The target is an ACT domain-containing protein from Methanobacteriaceae. Its binding site spans several strands, which offer backbone hydrogen bonds, along with neighboring helices and loops.

Target sequence: MKISQLSIFLENKEGRLWNALDALANGGINIRALSLADTSDFGILRIIVHDPEKAKKILEENDFIVKIIDVVGVELDDTPGGLANVLKLLNENNINLEYIYAFTHEKTEKAILLLQSKDLDILINVLENNNVNIVPSKEVYNL

Starting minibinder, 74 residues: RALLTRERAAEFLREVAEYARAQGYELEYVRVWRLRNVLIDGGRRDVVAITLRYRRRDGDDDDDFYVPPTIDLN

Structure prediction before any mutation:
Amino acid sequence: MKISQLSIFLENKEGRLWNALDALANGGINIRALSLADTSDFGILRIIVHDPEKAKKILEENDFIVKIIDVVGVELDDTPGGLANVLKLLNENNINLEYIYAFTHEKTEKAILLLQSKDLDILINVLENNNVNIVPSKEVYNL
Amino acid sequence: RALLTRERAAEFLREVAEYARAQGYELEYVRVWRLRNVLIDGGRRDVVAITLRYRRRDGDDDDDFYVPPTIDLN
């Protein structure tokens, strides 16, 4: 039910970003989803990959600070307003999101929304109780 | 494909903006990243990533929204 995401902390954002992406590519790490966050002090590269532990090892060998963090994936309908409906549901159930990003499911071609909140178990319960399609981690990793 | 189409990305951006505004967030900045030679979907691709940072009006910091990367427009 939870997907492993890498968070890579980038002190010198643009040069280090290039180095991180290059190290992953040279190590054969295929990226499924990518998000860039930019704080006042540093950048955060967030990625979904097939083998998080291998990717973490490659990045750490290249002197990056890397954390593996759980997120929840939700498959959206292909109709306009699918995202808004999920977000409305979360607001009505007092779920505060820390961040969201998305990518396209290779097989269904539907968007997959990646969600982070402080309590993922509460998030999962709300989604399940409202018949929202949570993507199993196997589907994300099997490419 | 793991990358969003232009149309899906535009829809996503609009819906996130409406949600953020309804929740009392204000858009602080937008940054466009052009990333070259990224290994994604089994190939080396040029991609565009768009970062939107929203901040609550009541002074909470470090509340980030990220908008997903889009397919390279070249």

Every structure and binding effect described here is computed, not measured. Each candidate is made from the parent sequence, meaning the best design so far, and its replacements carry forward only if it improves on that parent.

The first candidate is P68N, at a loop proline that only grazes target Tyr101. The variant is predicted to bind more strongly than the starting design and becomes the parent sequence. Asn68 hydrogen-bonds with target Ser35 and pairs backbone to backbone with target Ile100. Proline has no amide hydrogen, so replacing it probably lets this segment join the target strand.

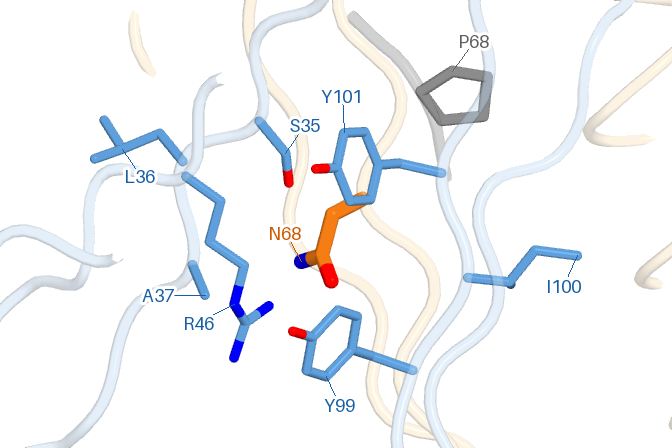
P68N near target Ser35, Ile100 and Tyr101, with the old binder laid onto the new pose (old side chain gray, new orange, target residues blue). Here and below, any dashes link polar atoms that lie close in one sampled model; the text follows the consensus of the predictions, so the two can differ.

A2E/L4I changes an alanine that lies against target Ile31, Arg32 and Ala33, bonded to the Arg32 backbone, and a leucine resting on target Ala102 and Phe103. The prediction is much poorer binding. Ile4 keeps both partners, but Glu2 retains only its contact with Arg32, without the backbone bond. Glutamate may fit badly despite the complementary charge, though the branching of isoleucine could also contribute.

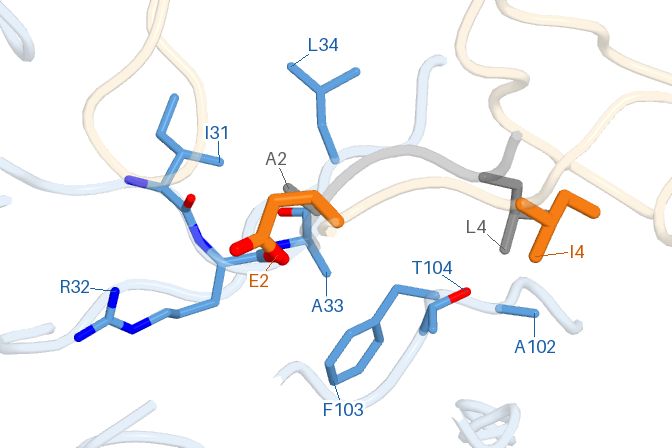
A2E/L4I beside target Arg32, Ala102 and Phe103.

In R1S/T51S, the arginine being replaced pairs with the backbone of target Thr104, and the strand threonine bonds to the backbones of target Leu36 and Asp38. Modelled binding is better, and both replacements stay. Ser1 keeps its bond, Ser51 keeps only the one to Leu36, and binder Asp41 and Gly42 gain backbone bonds around target Asn30. Smaller side chains may let the binder settle differently, but neither can take the credit alone.

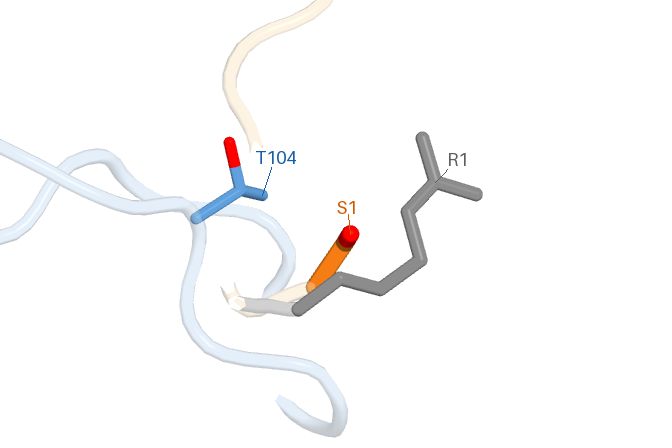
R1S beside target Thr104.

R36N/I40E alters the first strand, where Arg36 brushes target Trp18 and Ile40 rests against target Ile31. The pair is expected to lower affinity sharply. Asn36 contacts Trp18, but Glu40 leaves Ile31 and sits near target Glu106, while binder Asp41 loses its backbone bonds. Trading a hydrophobic contact for charge repulsion is a likely cause.

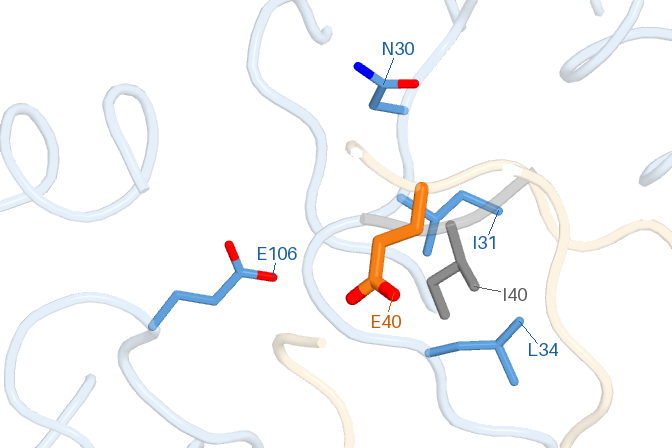
I40E near target Ile31 and Glu106.

L3A/D41G replaces two loop residues: Leu3 skims target Phe103 and Thr104, and Asp41 bonds through its backbone to target Asn30 and Ile31. The complex is predicted to form more readily, making this the parent sequence. Ala3 gains a backbone bond to Thr104, and Gly41 preserves both existing bonds. These positions seem to work through their main chains, making the larger side chains dispensable.

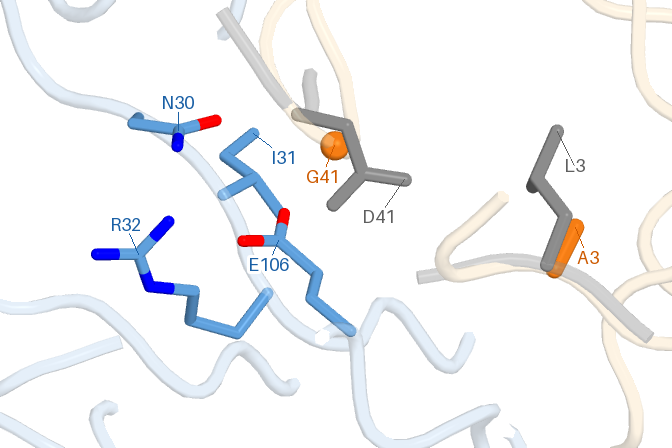
L3A/D41G with target Asn30, Ile31 and Arg32.

R36P/A49L takes the arginine at the fringe of target Trp18 together with a second-strand alanine touching target Leu36. Predicted affinity is essentially unaltered, so the parent sequence stands. Pro36 meets Trp18 and Leu49 also reaches target Leu34, but binder Ser51 loses its hold on target Ala37 and Asp38. The gains and losses may cancel.

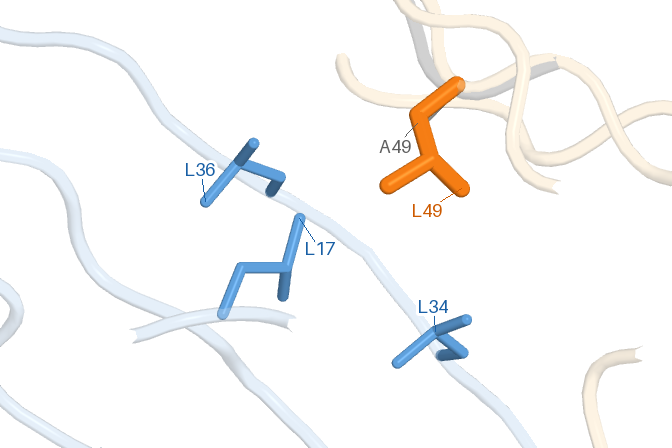
A49L among target Leu17, Leu34 and Leu36.

R8K/W33Y changes a helix arginine that bonds to the backbone of target Glu109 and lies along Lys110 and Ala111, plus a strand tryptophan covering target Leu36 and Asp38. The variant is computed to bind about as strongly as the parent sequence. Lys8 keeps only the hydrogen bond, while Tyr33 keeps both contacts and adds a bond to Asp38. These conservative replacements apparently preserve enough of the original chemistry.

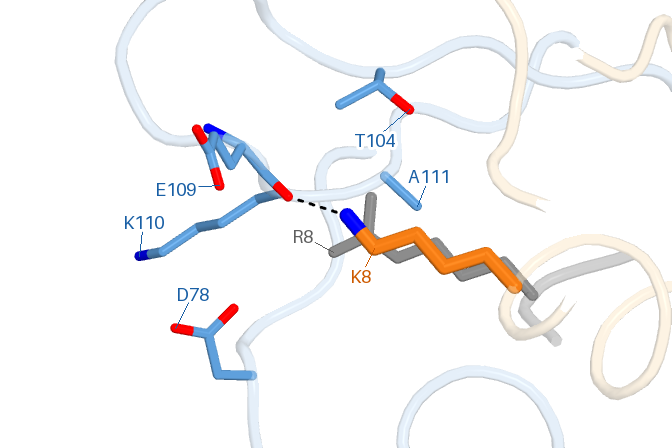
R8K near target Glu109, Lys110 and Ala111.

Y29R/F65L replaces two strand aromatics, Tyr29 against target Asp38 and Phe65 against target Leu97, Tyr99 and Ile100. The predicted result is poorer binding. The binder adopts a different pose, with Arg29 forming a salt bridge to target Glu109 and Leu65 touching target Ile31. One or both rings probably help fix the binder's orientation.

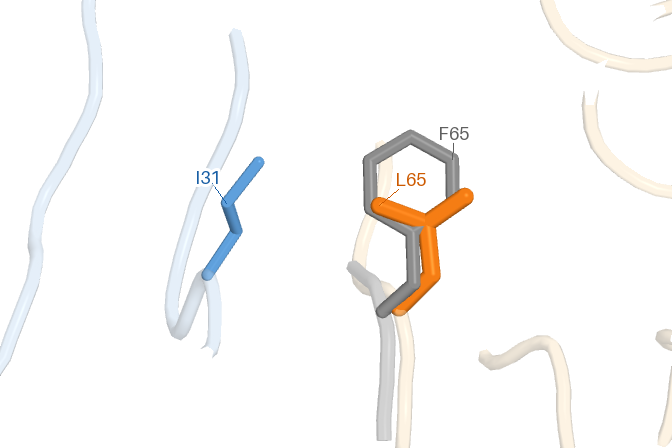
F65L near target Ile31, with the old binder laid onto the new pose.

Y19M/A22Y falls in the binder helix. Tyr19 contacts target Leu87, Asn91 and Leu97 and bonds to the Ile95 backbone, while Ala22 scarcely reaches Asn91. Under these replacements, modelled binding is far worse. The pose shifts, Met19 only grazes Leu87, and Tyr22 finds no stable partner. A tyrosine one turn along seems unable to restore the lost packing and hydrogen bond.

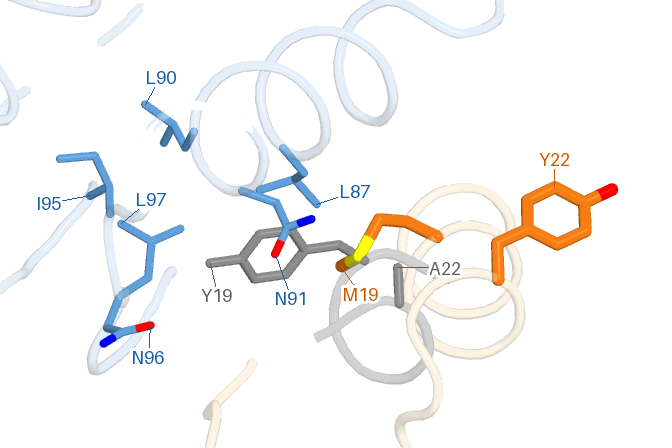
Y19M/A22Y near target Leu87, Asn91, Ile95 and Leu97.

L39F/G41K enlarges a leucine touching target Ala25 and the glycine bonded to target Asn30 and Ile31. This is expected to lower affinity. Phe39 spreads over more of the target and pairs with the Ile31 backbone. Lys41 forms a salt bridge with target Glu106, but gives up the glycine's bonds and approaches the positive target Arg32, costs that may outweigh the added contacts.

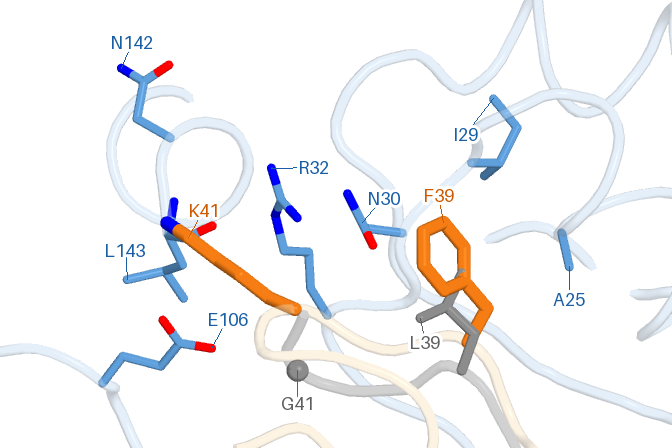
L39F/G41K near target Ala25, Asn30, Arg32 and Glu106.

A49L now appears alone, again replacing the alanine against target Leu36. The complex is predicted to form about as readily, and alanine stays. Leu49 adds target Leu34, while binder Ser51 again loses contact with target Ala37. The site appears to tolerate leucine without rewarding it.

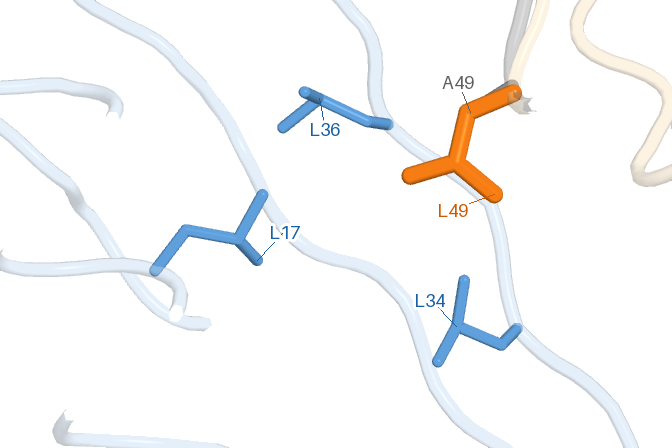
A49L with target Leu17, Leu34 and Leu36.

A3Y/A49M enlarges two alanines, one bonded through its backbone to target Thr104 and the other touching target Leu36. Predicted affinity is severely compromised. Tyr3 adds contacts with target Ala33 and Leu34, Met49 spans target Leu34 to Leu36, and the pose shifts. Since leucine is tolerated at binder position 49, the tyrosine or the combined bulk may be displacing the binder.

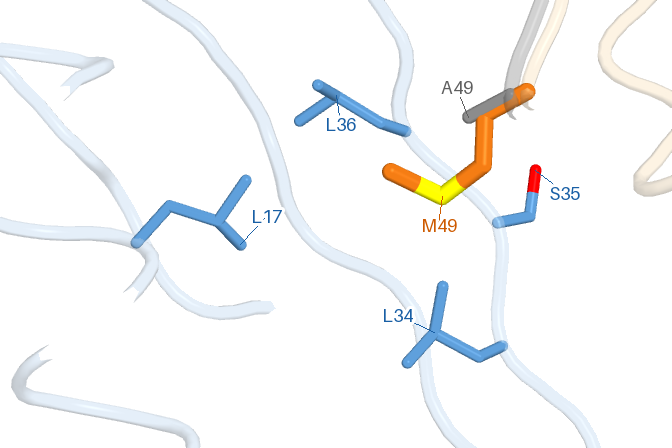
A49M beside target Leu34, Ser35 and Leu36.

E15A/V16A trims the helix where Glu15 meets target Leu83 and Ala84 and Val16 meets target Ile100. The variant is predicted to bind more strongly and becomes the parent sequence. Ala15 keeps both contacts, while Ala16 lightly touches target Leu87 and Ile100. Binder Tyr19 and Arg53 gain bonds to the backbones of target Leu97 and Asp38, respectively. Removing charge and bulk from a hydrophobic surface may seat the helix better, and alanine also favors helical structure.

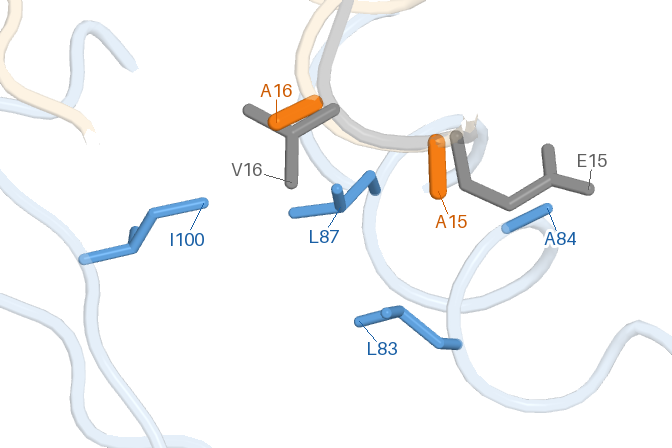
E15A/V16A facing target Leu83, Ala84, Leu87 and Ile100.

L39H puts a polar ring where leucine leans on target Ala25. Modelled binding is about the same, so leucine remains. His39 keeps that contact, suggesting that this position does not strictly need an aliphatic side chain.

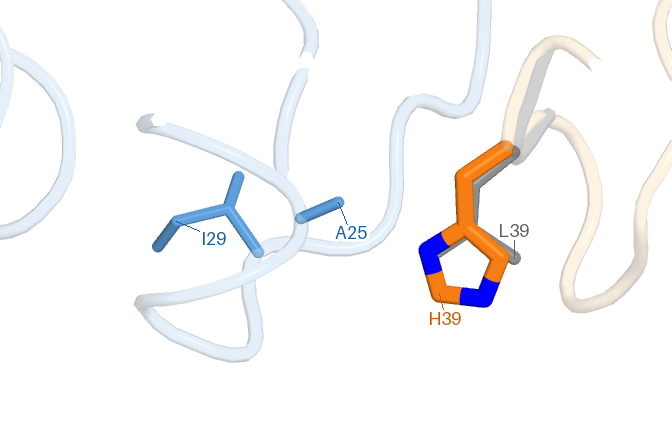
L39H near target Ala25 and Ile29.

A2P/N68P introduces two loop prolines. Ala2 touches target Arg32 and pairs with the Thr104 backbone, while Asn68 contacts target Leu36 and Ala37 and bonds to the Leu36 and Ile100 backbones. The pair is expected to lower affinity greatly. Pro2 keeps its bond and adds contacts, but Pro68, resting on target Ser35 and Leu36, loses both hydrogen bonds. The earlier P68N result points to position 68 as the likely cause, although Pro2 is not tested alone.

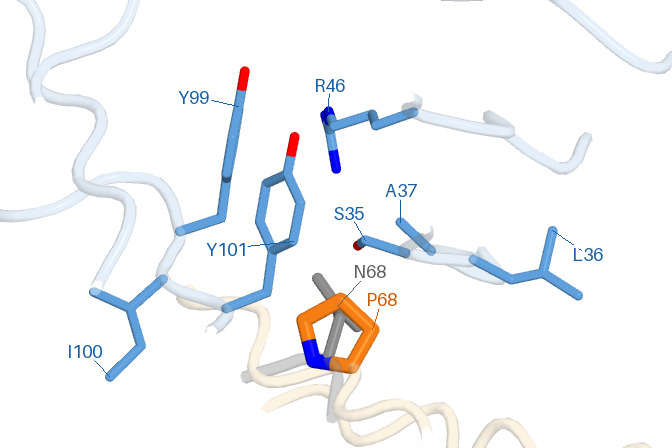
N68P near target Ser35, Leu36, Ala37 and Ile100.

L35M replaces a strand leucine touching target Trp18 and Leu36. Predicted affinity is effectively unaltered, and the parent sequence is kept. Met35 retains Leu36 and exchanges Trp18 for target Leu17, apparently an even hydrophobic trade.

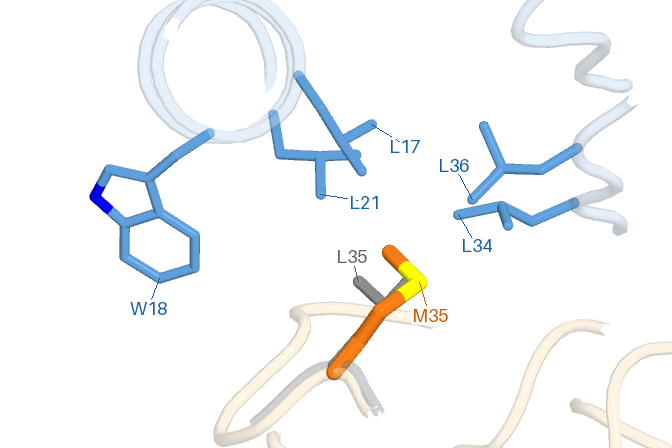
L35M among target Leu17, Trp18 and Leu36.

The best design overall carries R1S/L3A/E15A/V16A/D41G/T51S/P68N. It is predicted to bind far better than the start, and its interface is modelled with confidence.

Final sequence: SAALTRERAAEFLRAAAEYARAQGYELEYVRVWRLRNVLIGGGRRDVVAISLRYRRRDGDDDDDFYVNPTIDLN

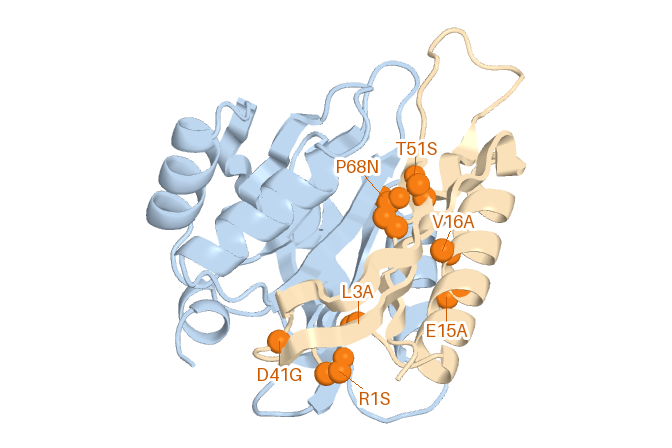
The final complex, with the target pale blue, the binder pale orange and side chains that differ from the start as orange spheres.

The predictions favor a binder that combines backbone pairing with well-placed aromatics. Binder Tyr66 and Asn68 pair with the target strand around Ile100, Ala2 with target Thr104, and Gly41 with target Ile31, so position 68 in particular is best kept free of proline. Binder Phe12, Tyr19 and Phe65 cover the hydrophobic surface formed by target Leu83, Leu87, Leu97 and Ile100, although Phe12 is never varied. Binder Tyr29 and Trp33 sit over target Asp38, and Ile40 supplies a hydrophobic partner for target Ile31.

Around these anchors, the predictions favor small, uncharged residues at binder positions 1, 2, 3, 15, 16, 41 and 51, with the caution that this evidence comes from paired replacements. Binder positions 8, 33, 35, 39 and 49 accept some changes without benefit. The changes to avoid are removing the aromatic anchors, enlarging positions 3 and 49 together, and placing like charges near target Glu106 or Arg32.